Researcher: The target is a thioesterase from Flavisolibacter tropicus: MKHPLKFRLFLLSKLPAAYFAGLRFVKADATTCIVSVPFKWFTKNPFGSIYFACLSMAAEMTTGALAMAAIYKRPQRVSMLIVQSEAQYFKKAKSTIQFVCNEGKRIAAAVEEAILAGNSSVTVQSRGINKEGEEVASFSFTWSFKAVRKA

The starting nanobody is: QVQLQESGGGLVQAGGSLRLSCTASGRLDNVLNLGWFRQAPGKEREFVATVLISDGNTDYADSVKGRFTISRDNAKNTVYLQMNSLKPEDTAVYYCAAMEVTRDSSSLLWAYWGQGTQVTVSS

Computed backbone of the complex, before any changes:
């Protein structure tokens, strides 16, 4: 689990939009990542629910954190980039939403494929769960990985 | 495996107060939220309040906002529900629950439940 203060400092410096939206790691290991997004003034839309971009940001963070963790473990340099995203919205998000991605193994496998073959891609899912335990949104992100070859 | 034990239920007159307690034990490292649900006679179980363990963030059902307060003892695995300005419609069995990641880690759900404690509000 990442240290909460270090995560907040990382967001402020590298992803200030996520910092001001109040994203926090709830749980993070090699296979699973959970990120929360609060319902508050900065994250509201005019209709009294969480702005969809803030939902997307939290959902993407769950997959991006797993990707960064997989790359960090490797001595090879690998770049990462989202090339496609898709979303479905099922219920209004009017409370803190927890986004969960369990696809760390698939992401790590895609990173390994990029190291062996030069590039790879993988599509992974992140689901947003409200305080009642109901799914409010589902996101899919396609990550592209590229190995940076040395001479 | 998580065990949850409620206490503090009872009979109270309308306008009164009660405080429920729930102690969690067992393997708590995957528990993300603790919370309270209730079920009135002839009705479906409904969400009441929750606290997120990682940051203390709380959420409430609209029907109890401003009257009920969930809190947690940081040193203990205990959550409380302070119920003020009680109404006859608050009469129900109150259940403590714990939210955990599903077995396949694809979602979250309220996986563990206490046996419940009866709250009766007389008019």
């Amino acid at each position: 689990m990442k240290h909460p203060l270090k995560f907040r400092l990382f967001l402020l410096s590298k992803l200030p939009a996520a910092y001001f939206a109040g994203l926090r790691f709830v749980k993070a290991d090699a296979t699973t990542c959970i990120v929360s997004v609060p319902f508050k003034w900065f994250t509201k839309n005019p209709f009294g629910s969480i702005y969809f971009a803030c939902l997307s940001m939290a959902a993407e963070m769950t997959t991006g954190a797993l990707a960064m963790a997989a790359i960090y473990k490797r001595p090879q340099r690998v770049s990462m980039l989202i090339v496609q995203s898709e979303a479905q919205y099922f219920k209004k998000a009017k409370s803190t939403i927890q986004f969960v991605c369990n696809e760390g193994k698939r992401i790590a496998a895609a990173v390994e494929e990029a190291i062996l073959a030069g590039n790879s891609s993988v599509t992974v899912q992140s689901r947003g769960i409200n305080k009642e335990g109901e799914e409010v949104a589902s996101f899919s992100f396609t990550w592209s990985f590229k190995a940076v070859r040395k001479a | 495996q998580v065990q949850l034990q409620e206490s503090g239920g009872g009979l109270v007159q309308a306008g009164g107060s009660l405080r429920l307690s729930c102690t969690a034990s067992g393997r708590l490292d995957n528990v993300l939220n603790l919370g309270w649900f209730r079920q009135a006679p002839g009705k479906e179980r409904e969400f009441v309040a929750t606290v997120l363990i990682s940051d203390g963030n709380t959420d409430y059902a609209d029907s109890v906002k401003g009257r009920f307060t969930i809190s947690r003892d940081n040193a203990k695995n205990t959550v409380y529900l302070q119920m003020n300005s009680l109404k006859p419609e608050d009469t129900a069995v109150y259940y403590c629950a714990a939210m955990e990641v599903t077995r396949d880690s694809s979602s979250l759900l309220w996986a563990y439940w206490g046996q419940g404690t009866q709250v009766t509000v007389s008019s």

Where does it sit?

Modeller: Across target strands bearing R24, V26, K27, I34 and Q98, and loops bearing N102 and K131. All three CDRs contribute, along with framework F47. Numbering is sequential along each chain. The structures are predicted, and every verdict on binding is computed from them, not measured.

Researcher: What about L to Y at position 32, D to W at 55 and S to Y at 106?

Modeller: Predicted affinity falls sharply, and the nanobody docks differently. In CDR2, D55's salt bridge with target R24 gives way to W55 lying against target F7, F10 and F25. The tyrosines reach target M68, M80 and L81, away from the original site.

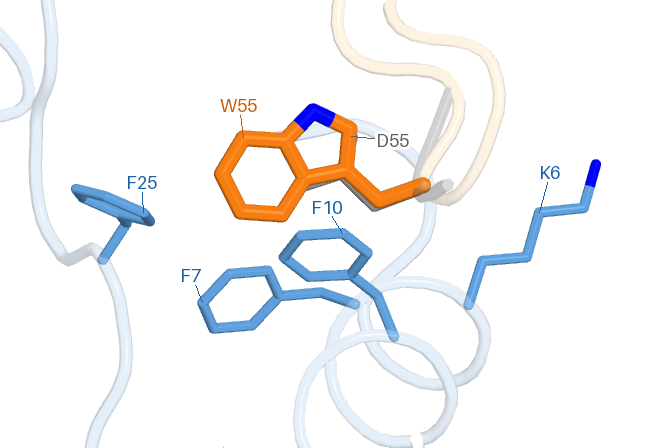
D to W at 55 near target F7, F10 and F25, with the old binder overlaid on the new pose (old side chain gray, new orange, target blue). Only one of the repeated predictions is pictured each time, with dashes for its possible hydrogen bonds; the text goes by what most predictions agree on, which may be fewer bonds.

Researcher: N to L at position 30, with S to D at 106?

Modeller: That is expected to hurt. In CDR1, leucine cannot keep N30's hydrogen bond to target K27. In CDR3, D106 bonds to target N102 but sits near target E103, where like charges may repel.

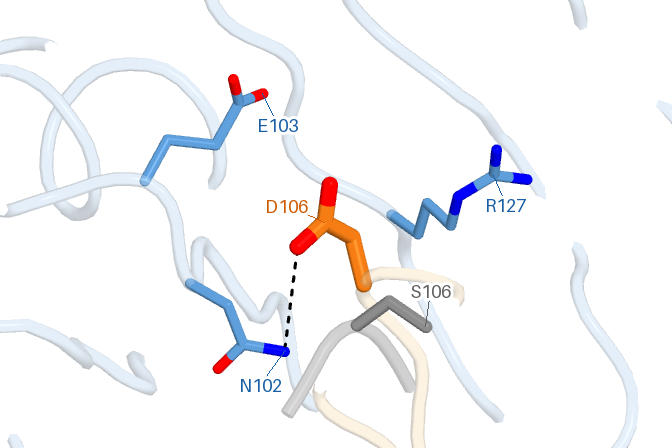
S to D at 106, with target N102, E103 and R127.

Researcher: V to I at position 101 and S to Q at 105?

Modeller: Predicted affinity rises, making this the baseline. S105 only grazes the target, whereas the longer Q105 packs against target T32 and hydrogen-bonds to it. I101, like the valine, makes light contact. The extra reach may matter, though neither change is tested alone.

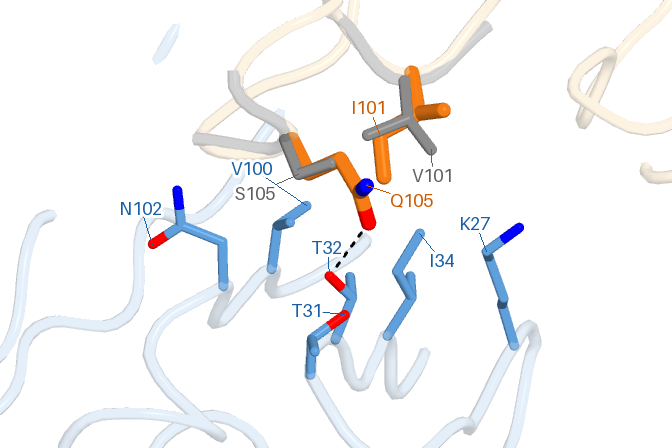
S to Q at 105 and V to I at 101, with target K27, T32 and I34.

Researcher: L to F at position 52 and L to E at 108?

Modeller: The pair is expected to hurt badly, and no reliable complex emerges. In the baseline, L52 rests on target V26, and L108 on target Q98, V100 and I129. A charge probably suits that largely nonpolar patch poorly.

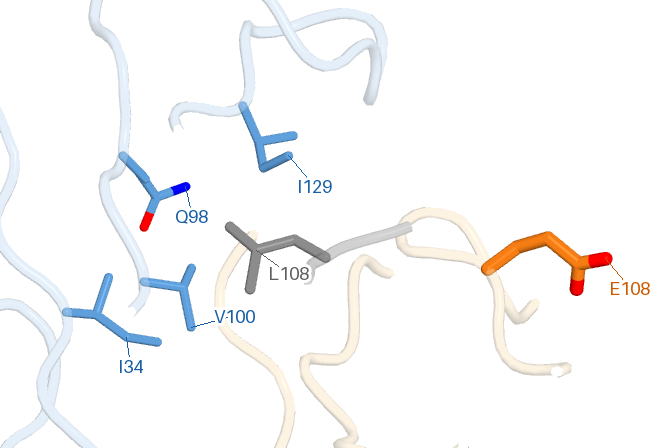
L to E at 108, overlaid on the earlier pose, with target Q98, V100 and I129.

Researcher: Q to S at position 105 and W to F at 110?

Modeller: Predicted affinity drops steeply, leaving the docking uncertain. Serine gives up Q105's reach to target T32, and phenylalanine lacks the donor that W110 offers the backbone of target K131.

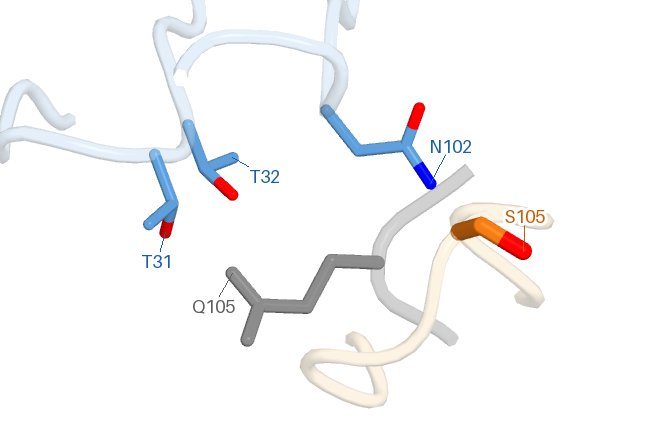
Q to S at 105, overlaid on the earlier pose, with target T31, T32 and N102.

Researcher: D to W at position 104 and L to F at 108?

Modeller: A large predicted loss, with no dependable pose. D104 bonds to target N102 through its backbone, which tryptophan could also do. Perhaps the rings distort CDR3, or F108 fits target V100 and I129 less well than leucine.

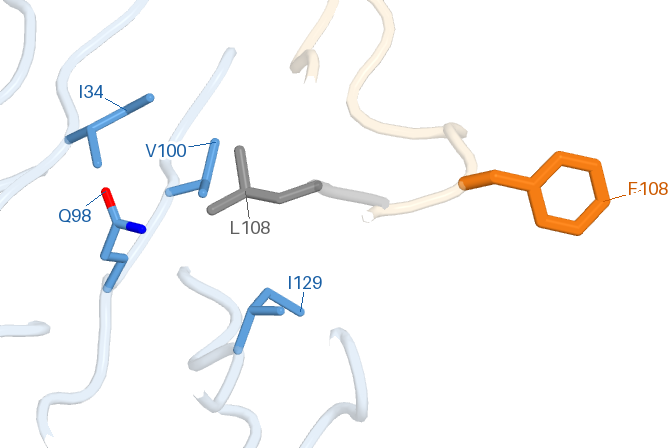
L to F at 108, overlaid on the earlier pose, with target I34, V100 and I129.

Researcher: L to T at position 52 and D to L at 55?

Modeller: Predicted affinity falls a long way. The shorter T52 scarcely reaches target V26. L55 packs against target R24 and V26, but cannot form D55's salt bridge, and binder N57 loses its bond to target T96. Nonpolar contact seems a poor substitute here.

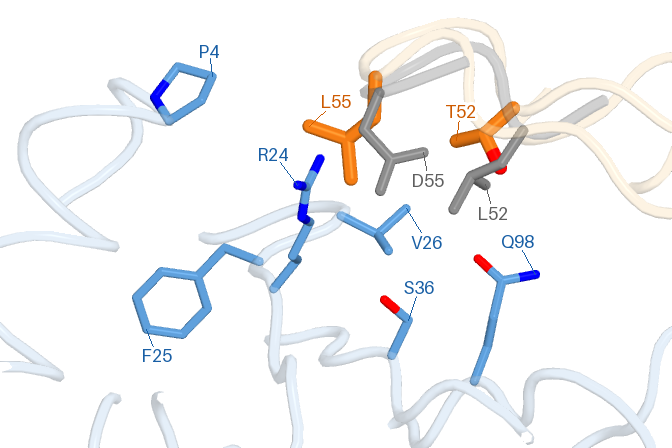
D to L at 55 and L to T at 52, with target R24 and V26.

Researcher: S to Y at position 54, D to G at 59 and S to G at 106?

Modeller: These are expected to hurt greatly, and no pose is convincing. Tyrosine may crowd target V26, where S54 fits, while G59 removes a side chain touching target T96 and K131. S106 has little contact to lose.

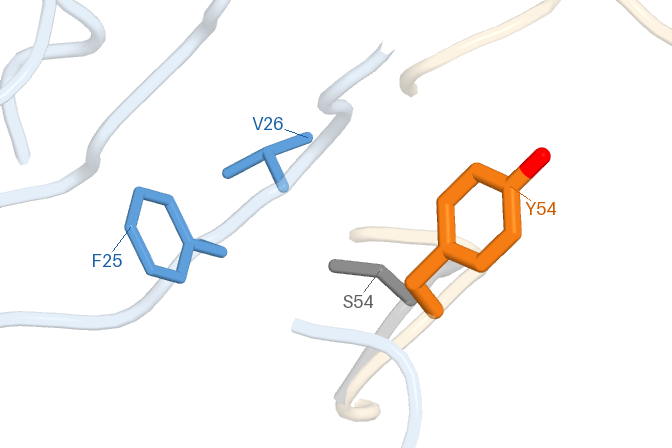
S to Y at 54, overlaid on the earlier pose, with target F25 and V26.

Researcher: N to D at position 33, T to Q at 50 and Q to Y at 105?

Modeller: Predicted affinity plunges, without a trustworthy pose. Unlike N33, aspartate cannot donate a side-chain hydrogen bond to target Q98. The other changes add bulk near target K131 and T32, so the cause is unclear.

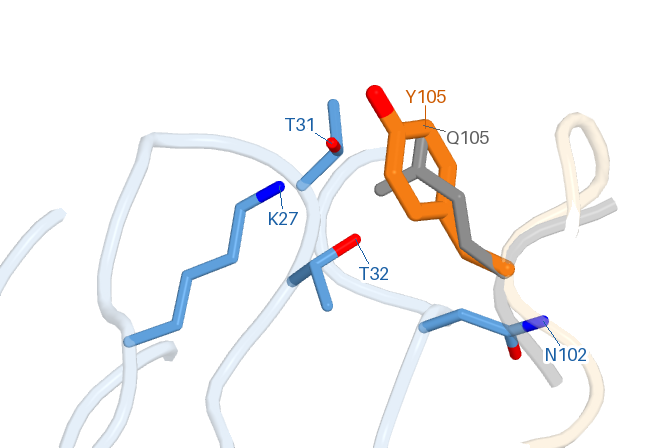
Q to Y at 105, with target K27, T31, T32 and N102.

Researcher: L to N at position 32, L to R at 52 and W to Y at 110?

Modeller: Together they are expected to help, and all three enter the baseline. N32 trades packing on target I34 for a hydrogen bond to target Q98. R52 bonds to that glutamine too, while still covering target V26: arginine offers both a nonpolar stem and a polar tip. Y110 keeps the bond to target K131's backbone and adds packing on target E132 and G133. Binder D59 also gains a salt bridge with that lysine.

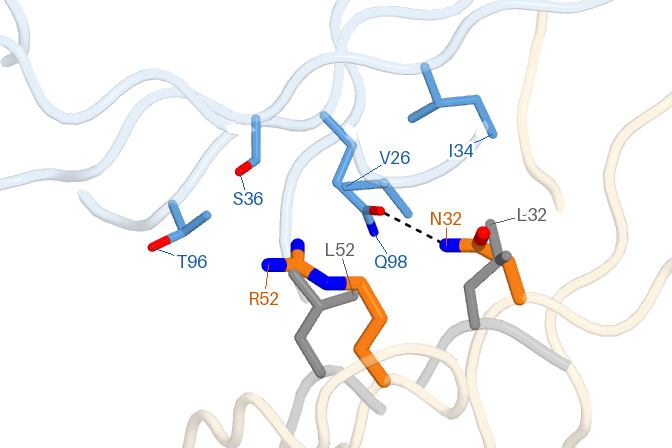
L to R at 52 and L to N at 32, with target V26, I34 and Q98.

Researcher: T to D at position 50, S to Y at 54 and D to E at 59?

Modeller: Predicted affinity falls heavily, and the placement is unreliable. E59 retains D59's charge, but its length may spoil the pairing with target K131. D50 puts another acid nearby, and Y54 may crowd target V26.

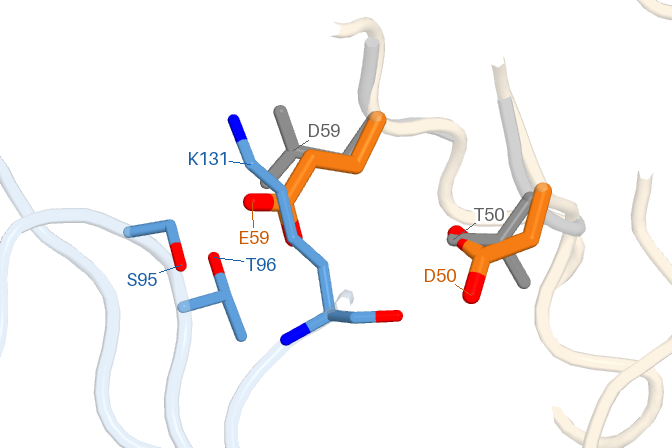
D to E at 59 and T to D at 50, overlaid on the earlier pose, with target T96 and K131.

Researcher: S to K at position 106 and Y to G at 110?

Modeller: Expect these to hurt severely; no credible complex forms. In this baseline S106 bonds to target N102, Q125 and R127, and lysine would bring bulk and like charge near that arginine. Glycine erases Y110's ring and hydroxyl.

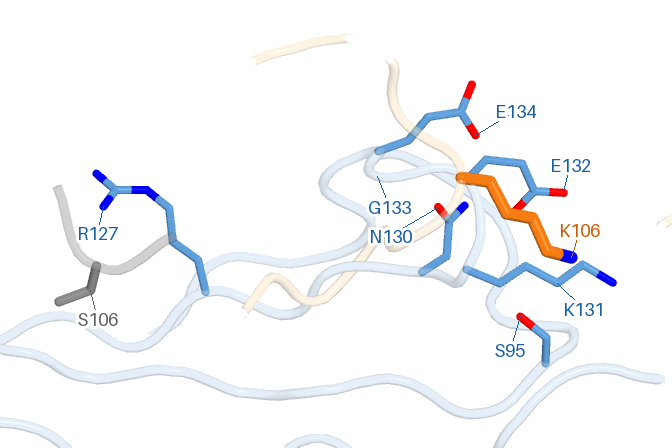
S to K at 106, overlaid on the earlier pose, with target R127 and K131.

Researcher: D to I at position 59 and R to K at 103?

Modeller: The predicted fall is large, with the pose unresolved. Isoleucine cannot replace D59's salt bridge to target K131. R103 bonds to target N102 through its backbone, so the contacts say little about lysine's effect.

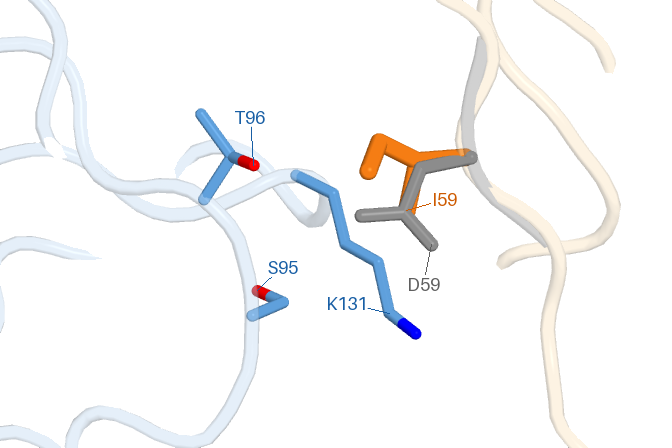
D to I at 59, overlaid on the earlier pose, with target S95, T96 and K131.

Researcher: D to Q at position 59 and S to E at 107?

Modeller: Predicted affinity is much lower, and the nanobody relocates. The neutral Q59 leaves target K131 for target A117 and N119. E107 finds no stable partner, where serine brushes target V100, R127 and I129.

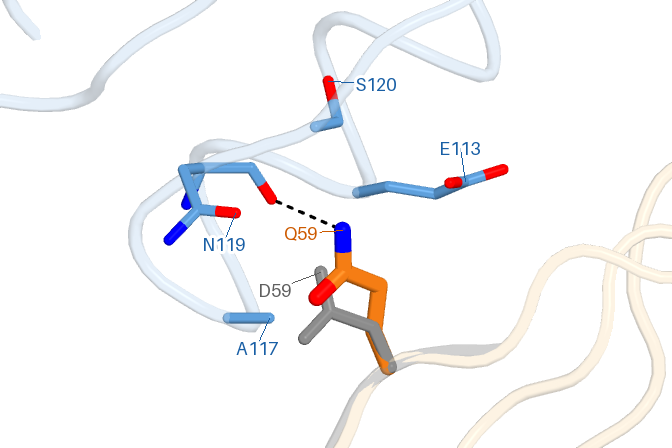
D to Q at 59 near target A117 and N119, with the old binder overlaid on the new pose.

Researcher: N to W at position 32 and N to F at 33?

Modeller: They are expected to hurt a great deal, and no docking stands out. Both asparagines hydrogen-bond to target Q98, and large rings probably cannot reproduce that compact polar fit.

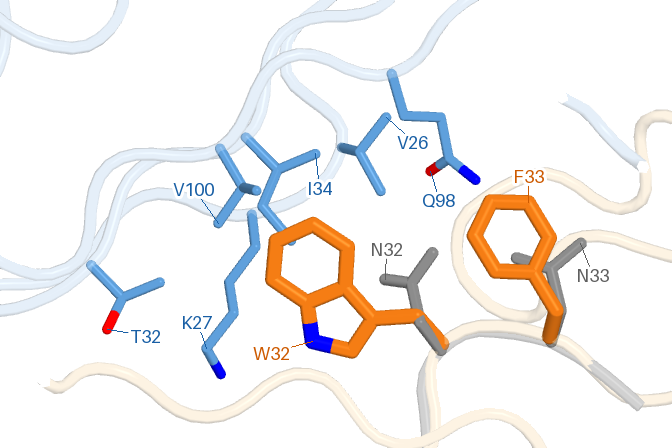
N to W at 32 and N to F at 33, overlaid on the earlier pose, with target I34 and Q98.

Researcher: T to L at position 102 and S to G at 106?

Modeller: Predicted affinity rises, and this becomes the baseline. Yet L102 loses threonine's backbone bond to target N102, G106 sheds serine's hydrogen bonds, and D59's salt bridge goes. Elsewhere, binder R103 gains a salt bridge with target D29, and R52 a bond to target S36. Glycine may let CDR3 resettle, but it also appears in an earlier losing variant and cannot take sole credit.

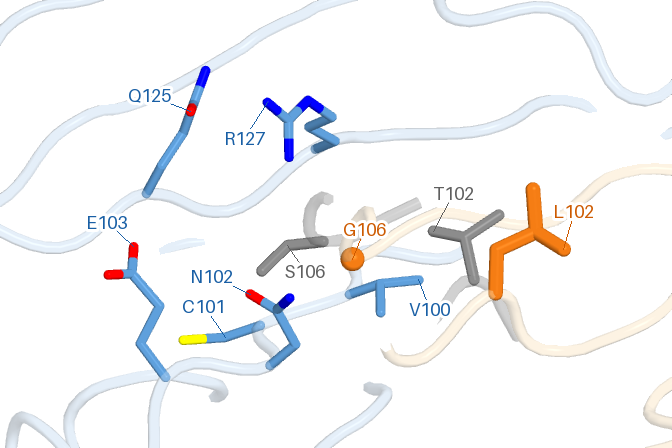
S to G at 106 and T to L at 102, with target V100, N102 and R127.

Researcher: S to A at position 54 and Y to W at 110?

Modeller: Predicted affinity is about level, so the baseline stands. A54 sits closer against target V26. W110 preserves the bond to target K131's backbone but loses tyrosine's packing on target E132 and G133, so the effects may offset each other.

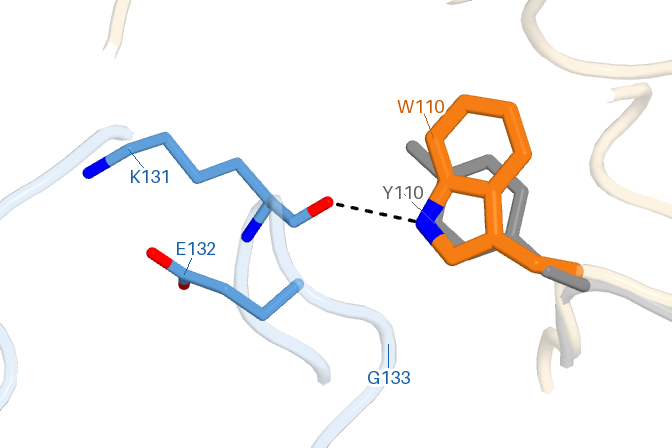
Y to W at 110, with target K131, E132 and G133.

Researcher: Which design comes out best?

Modeller: The one carrying N32, R52, I101, L102, Q105, G106 and Y110. Its modelled interface is confident and its predicted affinity far above the start: QVQLQESGGGLVQAGGSLRLSCTASGRLDNVNNLGWFRQAPGKEREFVATVRISDGNTDYADSVKGRFTISRDNAKNTVYLQMNSLKPEDTAVYYCAAMEILRDQGSLLYAYWGQGTQVTVSS

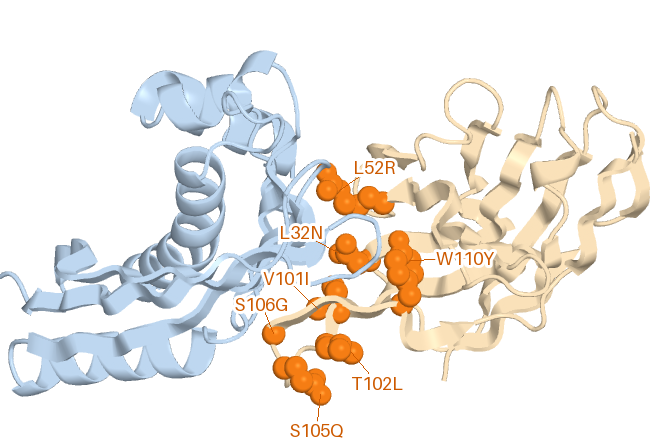
The final complex, with the target pale blue, the binder pale orange and changed side chains as orange spheres.

Researcher: What does this target want from a binder?

Modeller: The predictions favor hydrogen-bonding partners around target Q98: binder N32, N33 and R52, which also covers target V26. They favor aspartate at 55 facing target R24, aspartate at 59 beside target K131, and a ring with a hydrogen-bond donor, Y or W, at 110. In CDR3, they favor L108 on target V100 and I129, I101 on target I34, and R103 by target D29 and N102, with glutamine at 105 and a small residue at 106.

They disfavor large rings at 32, 33, 52, 54 and 108, a charge at 108, and replacing either aspartate. Because the changes come in groups, each single preference remains an inference.